# Reading a minibinder interface on ribosomal protein uL1

The surface this binder covers is a helical patch of small and nonpolar residues, bordered by arginines and lysines and extending onto nearby loops and strands. It belongs to the large ribosomal subunit protein uL1 of Mycobacterium tuberculosis.

Target sequence: MSKTSKAYRAAAAKVDRTNLYTPLQAAKLAKETSSTKQDATVEVAIRLGVDPRKADQMVRGTVNLPHGTGKTARVAVFAVGEKADAAVAAGADVVGSDDLIERIQGGWLEFDAAIATPDQMAKVGRIARVLGPRGLMPNPKTGTVTADVAKAVADIKGGKINFRVDKQANLHFVIGKASFDEKLLAENYGAAIDEVLRLKPSSSKGRYLKKITVSTTTGPGIPVDPSITRNFAGE

Starting minibinder, 63 residues: MYDEEFFELKIFAIEAAKSERLRRRVIRRLERMQRAFEEDGVEYDFYDVIEKLAKRIEKAQAQ

Predicted complex (target, then binder):
């Protein structure tokens, strides 16, 4: 991505960075300022008023987007026996144990989400350095460490997204594709923001939603008014 | 290591260790490490710790 390209500068000129757009306006602008040939992913970045170093101020959660993400998630499941069979039946793209761990250690990472049964977690822990930085490490708080693998697969295939505040107090998550109608993007945005607000730590001080930006992967950042979380009727 | 990372390691131990005795032993080790970080400034690499814990738990459970 080049900040100095003619295409980028033309796209960026459409955005008044001194304005705070509504979610619907931002979704529309994100679609209009997308510069890639492929159907771009629409993303949200939020700067939170939390200290992510403190466990009681960690913001982590999941939300089922009402309109999905527009991407068919590839799901890897670490399971054996009857639970492996259930994962296959539920539509998991790859299921395994030792063989899957070795494949991943060898560089294969062609999946978007990972689920593990608890009995596999010690084995999965051996590859935490590979999975963790990519956000692929299974965790019971996101429902990805569970005995009920069929439900977990179905949730992810249905458009469940995960988010976790980073060390700079930022959240990042997907709300769909540029090809989505902007109303659908705004509805996904609202569902995600509602969950982020519900997760506000009681010990946090000051303003919780400091800054929100919507963009496509290669497009300009579009400032969003944090005080407007749902504007579906105000089209 | 941050408080949140020690918390995540404890969650990992709860899920990975099959016996309560092993789980408690691993958690006590993590709590000693957390105190060493907080009180004495000992630094730990999160991924090194989790990979070593995984190997330890597997070994103890393979008996």
């Amino acid at each position: 991505m080049s900040k100095t390209s003619k295409a980028y500068r033309a796209a960026a000129a459409k955005v008044d960075r001194t304005n705070l757009y509504t979610p619907l306006q931002a979704a529309k602008l994100a679609k209009e300022t997308s510069s890639t040939k492929q159907d771009a992913t629409v993303e949200v970045a939020i700067r939170l008023g939390v200290d992510p170093r403190k466990a009681d101020q960690m913001v982590r959660g999941t939300v089922n987007l009402p309109h999905g993400t527009g991407k068919t998630a590839r799901v890897a499941v670490f399971a054996v026996g009857e639970k492996a069979d259930a994962a296959v039946a539920a539509g998991a793209d790859v299921v395994g144990s030792d063989d899957l761990i070795e494949r991943i250690q060898g560089g294969w990472l062609e999946f978007d989400a990972a689920i593990a049964t608890p009995d596999q977690m010690a084995k999965v822990g051996r590859i935490a350095r590979v999975l963790g930085p990519r956000g692929l490490m299974p965790n019971p708080k996101t429902g990805t460490v569970t005995a009920d693998v069929a439900k977990a697969v179905a949730d992810i295939k249905g458009g469940k997204i995960n988010f976790r505040v980073d060390k700079q107090a930022n959240l990042h998550f997907v709300i769909g594709k540029a090809s989505f109608d902007e109303k659908l993007l705004a509805e996904n945005y609202g569902a995600a923001i509602d969950e982020v607000l519900r997760l506000k730590p009681s010990s946090s001080k000051g303003r919780y939603l400091k800054k929100i930006t919507v963009s496509t992967t290669t497009g300009p950042g579009i400032p969003v008014d944090p005080s407007i979380t749902r504007n579906f009727a105000g089209e | 290591m941050y408080d949140e990372e020690f918390f995540e390691l404890k969650i990992f131990a709860i899920e990975a260790a099959k016996s309560e005795r092993l789980r408690r032993r691993v958690i006590r080790r993590l709590e000693r490490m957390q105190r060493a970080f907080e009180e004495d400034g000992v630094e730990y690499d999160f991924y090194d710790v989790i990979e070593k814990l995984a190997k330890r738990i597997e070994k103890a459970q393979a008996q």

Every structure and every effect on binding described here comes from computation, not from experiment. Each step makes one or more replacements in the parent, meaning the best design so far.

## The faces of helices 1 and 3

Step 1, I50M, leaves the ranking about where it was. In binder helix 3, Ile50 rests against target Ala128, and the longer methionine also reaches target Met137. Helix 3 gains other contacts while the binder loses touch with target Lys141 and Asp119, so the changes may cancel. The parent keeps Ile50.

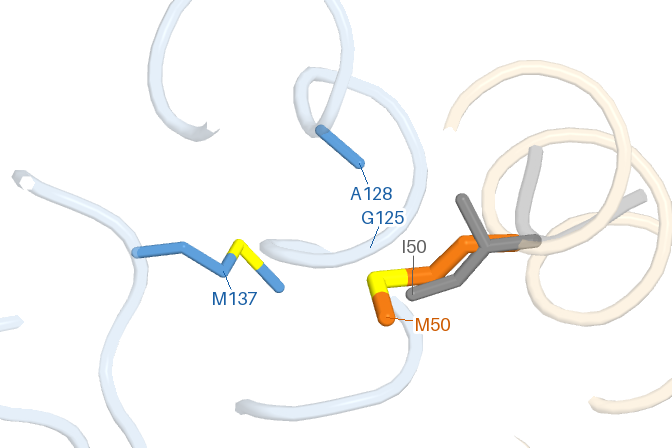
I50M beside target Gly125, Ala128 and Met137, with the old side chain gray, the new one orange and target residues blue. Here and below, any dashes link polar atoms that lie close in one sampled model; some don't hold up in repeat predictions, and the text doesn't count them.

Step 2, A54W, comes out far behind in the prediction. Binder Ala54, in helix 3, lies against target Gly125 and Arg126, and the variant cannot be placed reliably. Glycine lets a neighboring helix approach closely, which probably leaves room for a methyl group but not an indole ring.

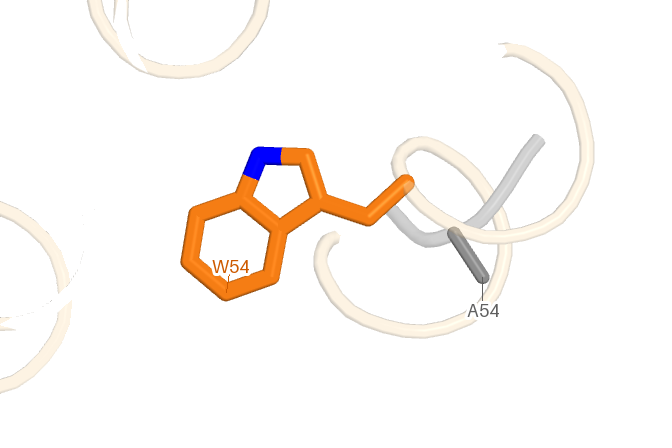
A54W, with the parent superimposed on the new pose.

Step 3 tries F12V, which ranks far lower. Phe12 reaches from binder helix 1 to target Met121, Gly125 and Met137. No dependable complex emerges with valine, which is likely too short to fill the space between those methionines.

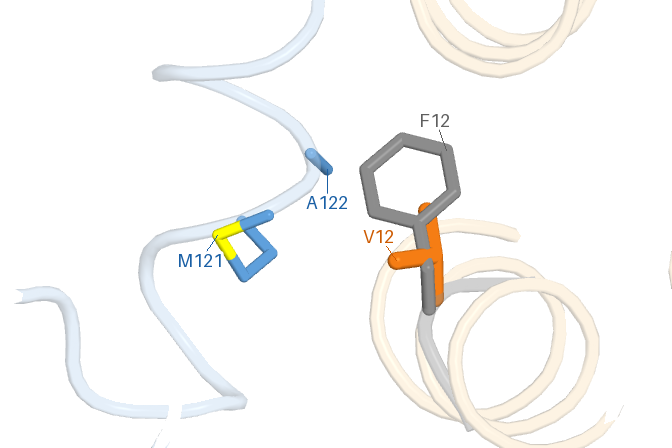
F12V with target Met121 and Ala122, the parent overlaid on the new pose.

Step 4 combines E8D+E15I+I50M and is predicted to bind much more weakly. In the parent's helix 1, Glu8 forms a salt bridge with target Arg60 and a hydrogen bond with Asn139, while Glu15 lies against target Met121, Pro140 and Val145. The variant's placement is uncertain. Since I50M alone changes little, suspicion falls on the helix 1 replacements, which this step cannot separate.

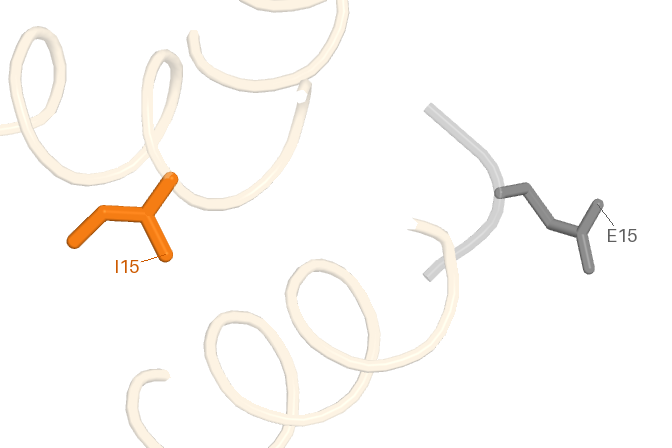
E15I, with the parent laid over the new pose.

In step 5, Y47D is predicted to be very harmful. Tyr47, in binder helix 3, spreads over target Ala128, Arg129, Gly132 and Pro133. Aspartate might look attractive near an arginine, but it yields no trustworthy arrangement, presumably because a small charged group cannot replace the ring's broad packing surface.

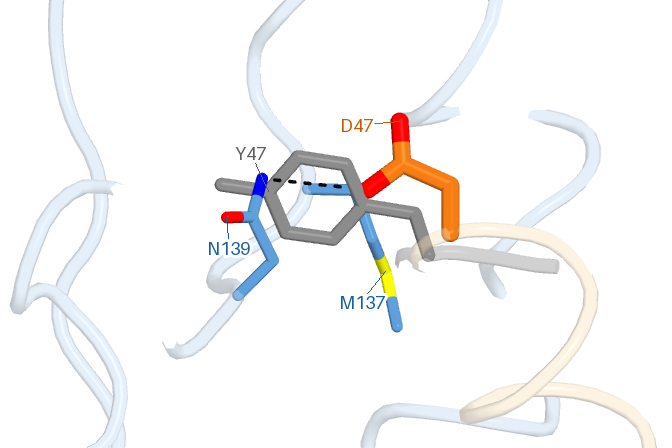
Y47D with target Met137 and Asn139, the parent superimposed on the new pose.

Step 6, E58W, also ranks far below the parent. Further along helix 3, binder Glu58 touches target Ala122 and Lys123 and pairs with Arg126. Tryptophan leaves the binding mode unresolved, and either the lost charge or the added bulk could be responsible.

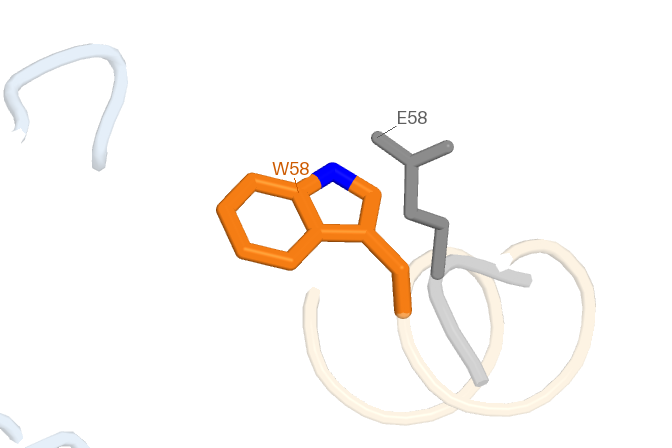
E58W, shown with the parent overlaid on the new pose.

Step 7 tests E8D alone, and predicted binding is much weaker. Aspartate keeps the charge of binder Glu8 but is one methylene shorter, so it may struggle to reach target Arg60 and Asn139, although the model is too uncertain to show this. This replacement would be enough to account for step 4.

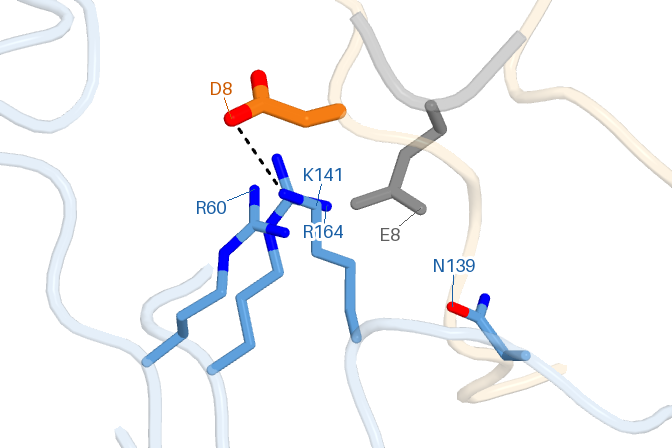
E8D among target Arg60, Asn139, Lys141 and Arg164.

With K18H, step 8 falls far behind in the prediction. Lys18 sits in a binder loop against target Asp119, and the variant has no reliable placement. A shorter, mostly neutral histidine may give up a favorable charge attraction, but the parent's modest contact hardly explains so large a drop.

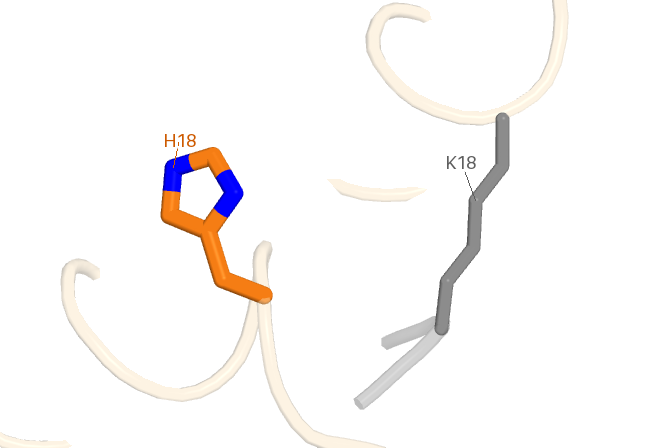
K18H, with the parent superimposed on the new pose.

Step 9, Y47L, ranks much lower. Leucine keeps binder position 47 hydrophobic, yet the prediction settles on no convincing complex. Together with step 5, this suggests that the target surface from Ala128 to Pro133 prefers a large, flat side chain.

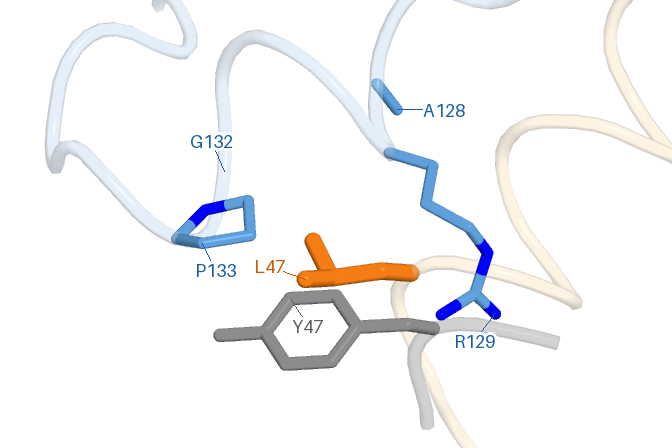
Y47L with target Ala128, Arg129, Gly132 and Pro133.

## The N-terminal loop and helix 1

Step 10, Y2R+E4D+A16V, is predicted to be very harmful, so the starting design remains the parent. There, binder Tyr2 touches target Arg53 and Lys167, binder Glu4 touches target Met58 and pairs with Arg60 and Arg164, and binder Ala16 sits against target Met121 and Ala122. The new contacts cannot be read with confidence, and no single replacement can be blamed.

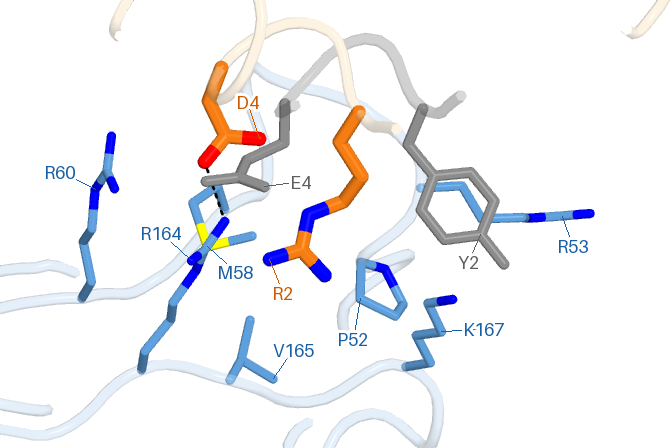
E4D and Y2R with target residues including Arg53, Met58, Arg60, Arg164 and Lys167.

Step 11, D3E+E4D+E15I, comes out ahead in the prediction and becomes the parent. Binder position 3 only grazes the target before and after. Binder Asp4 gives up the glutamate's salt bridges and rests on target Ala55. Binder Ile15 keeps the contact with target Met121 and exchanges Pro140 and Val145 for Pro118. Putting a hydrocarbon where a carboxylate faced this nonpolar patch is a plausible source of the gain, but the replacements arrive together and share the credit.

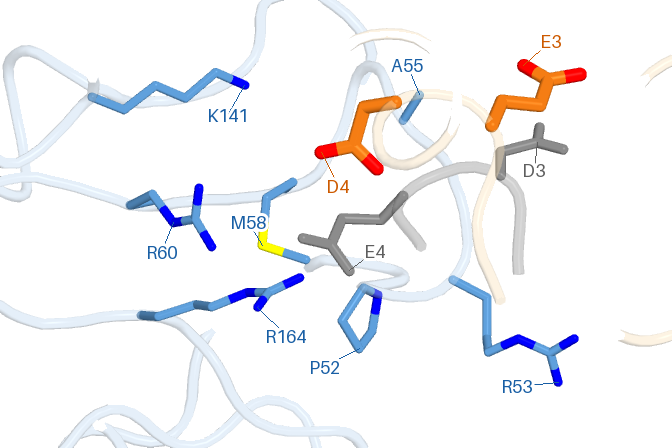
E4D and D3E with target residues including Arg53, Ala55, Met58, Arg60 and Arg164.

Step 12 adds Y2R, which is predicted to bind more tightly and is carried forward. Where the tyrosine touched target Arg53 and Lys167, binder Arg2 lies along target Met58 and hydrogen bonds to the backbone of Val165. Binder Ile15 also picks up target Val145. These gains apparently outweigh having a positive charge near target Arg164. With Y2R and E4D both now in the parent, A16V becomes the leading suspect in step 10, though the backgrounds differ.

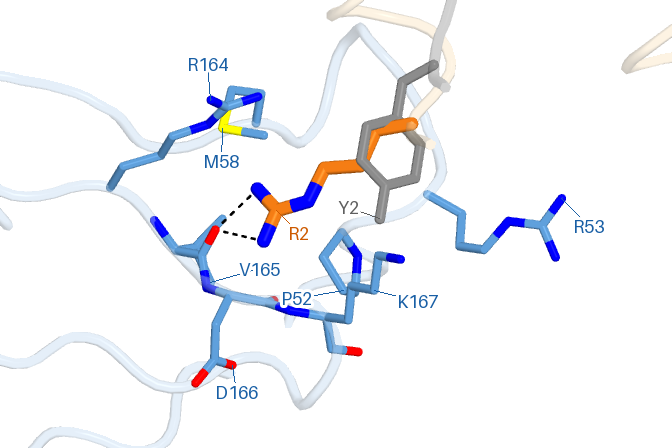
Y2R with target residues including Arg53, Met58, Arg164, Val165 and Lys167.

In step 13, E3I ranks far lower. Binder Glu3 merely brushes target Arg53, Lys54 and Ala55, yet isoleucine leaves the complex poorly defined. The contacts do not explain this. One possibility is that an acidic residue suits the start of helix 1 better than a branched hydrophobic one.

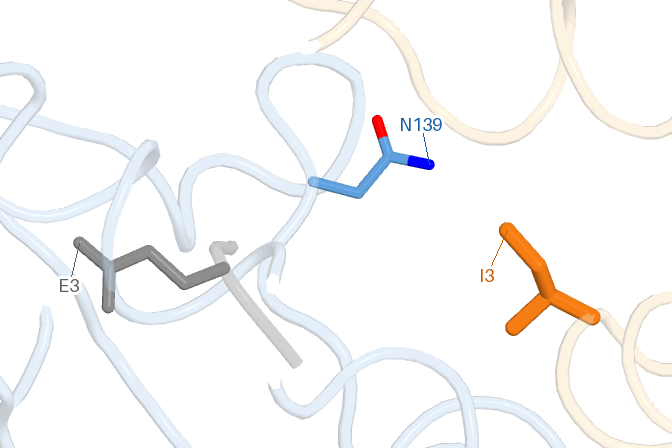
E3I with target Asn139, the parent laid over the new pose.

## Helix 3 near target Ala128

Step 14 repeats Y47L on the current parent, and it is again predicted to bind far more weakly. This time the contacts are readable: binder Leu47 touches target Ala128, Arg129, Gly132 and Pro133, just as tyrosine does. Elsewhere, the binder's N-terminus gains contacts, but its Asp48 loses a salt bridge to target Arg129, and its Ile15 and Ile50 lose target Val145 and Gly125, respectively. Touching the same residues need not mean fitting them equally well, and the ring may help seat the whole helix.

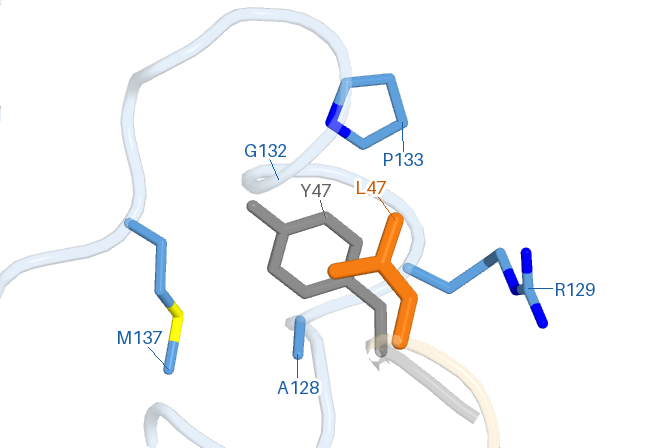
Y47L beside target Ala128, Arg129, Gly132, Pro133 and Met137.

Step 15 revisits I50M, which ranks slightly higher and joins the parent. Binder Met50 keeps target Ala128 and trades Gly125 for Met137, while binder Lys55 comes against target Arg126. A flexible methionine plausibly extends the nonpolar packing. The same Met137 contact brings no clear benefit in step 1, so the advantage looks small and dependent on context.

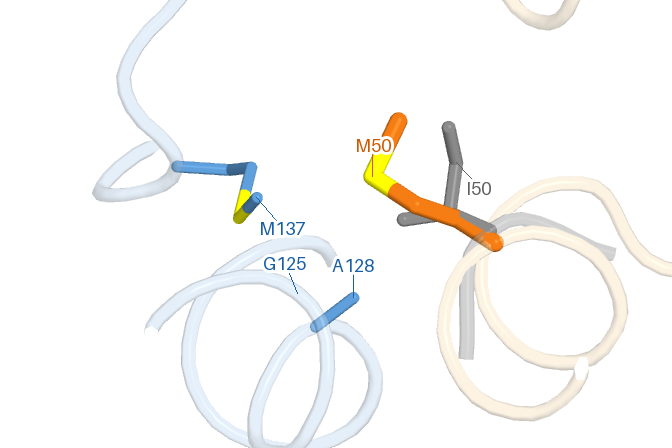
I50M with target Gly125, Ala128 and Met137.

## The start of helix 1

Step 16, E3D, is predicted to be harmless but no real help, so Glu3 stays. In this parent, binder Glu3 has no consistent partner, and aspartate only skims target Ala55. Either acid seems to serve, which suggests that the gain in step 11 owes more to E4D, E15I or both.

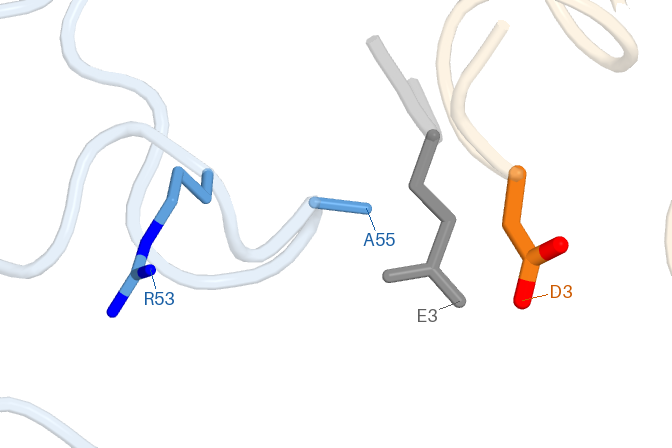
E3D with target Arg53 and Ala55.

## The interface as a whole

The best design is the one from step 15. It carries Y2R+D3E+E4D+E15I+I50M and ranks far higher than the start, with a confidently predicted interface.

Final sequence: MREDEFFELKIFAIIAAKSERLRRRVIRRLERMQRAFEEDGVEYDFYDVMEKLAKRIEKAQAQ

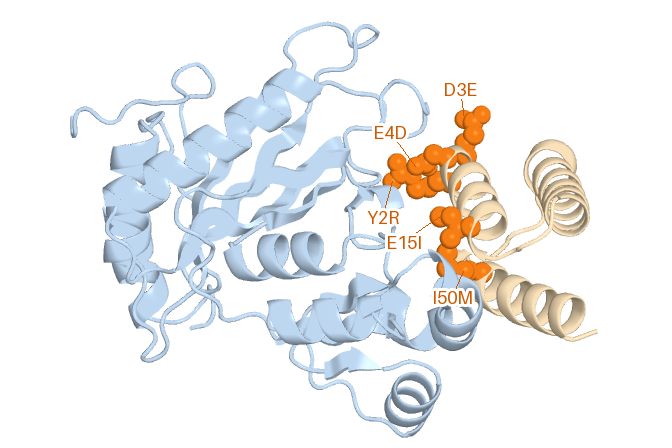
The final complex, with the target pale blue, the binder pale orange and side chains that differ from the start as orange spheres.

The predictions favor a binder with a closely fitted nonpolar center. That means aromatic rings at binder Phe12, over target Met121 and Gly125, and at binder Tyr47, over target Ala128, Arg129, Gly132 and Pro133. Binder Ala54 should stay small, as perhaps should Ala16. Binder Ile15 matches target Pro118, Met121 and Val145, although its effect is never isolated, and binder Met50 adds a little beside target Met137.

Around that center, the models favor acids facing the target's arginines. In the final complex, binder Asp4 pairs with target Arg164, binder Glu8 with target Arg60, binder Asp48 and Glu51 with target Arg129, and binder Glu58 with target Arg126. At the binder's edges, they prefer arginine to tyrosine at position 2, an acid to isoleucine at position 3, and lysine to histidine at position 18.

The changes to avoid, as far as these predictions go, are trading either central ring for a smaller side chain, putting tryptophan at binder position 54 or 58, and shortening binder Glu8, even with its charge preserved.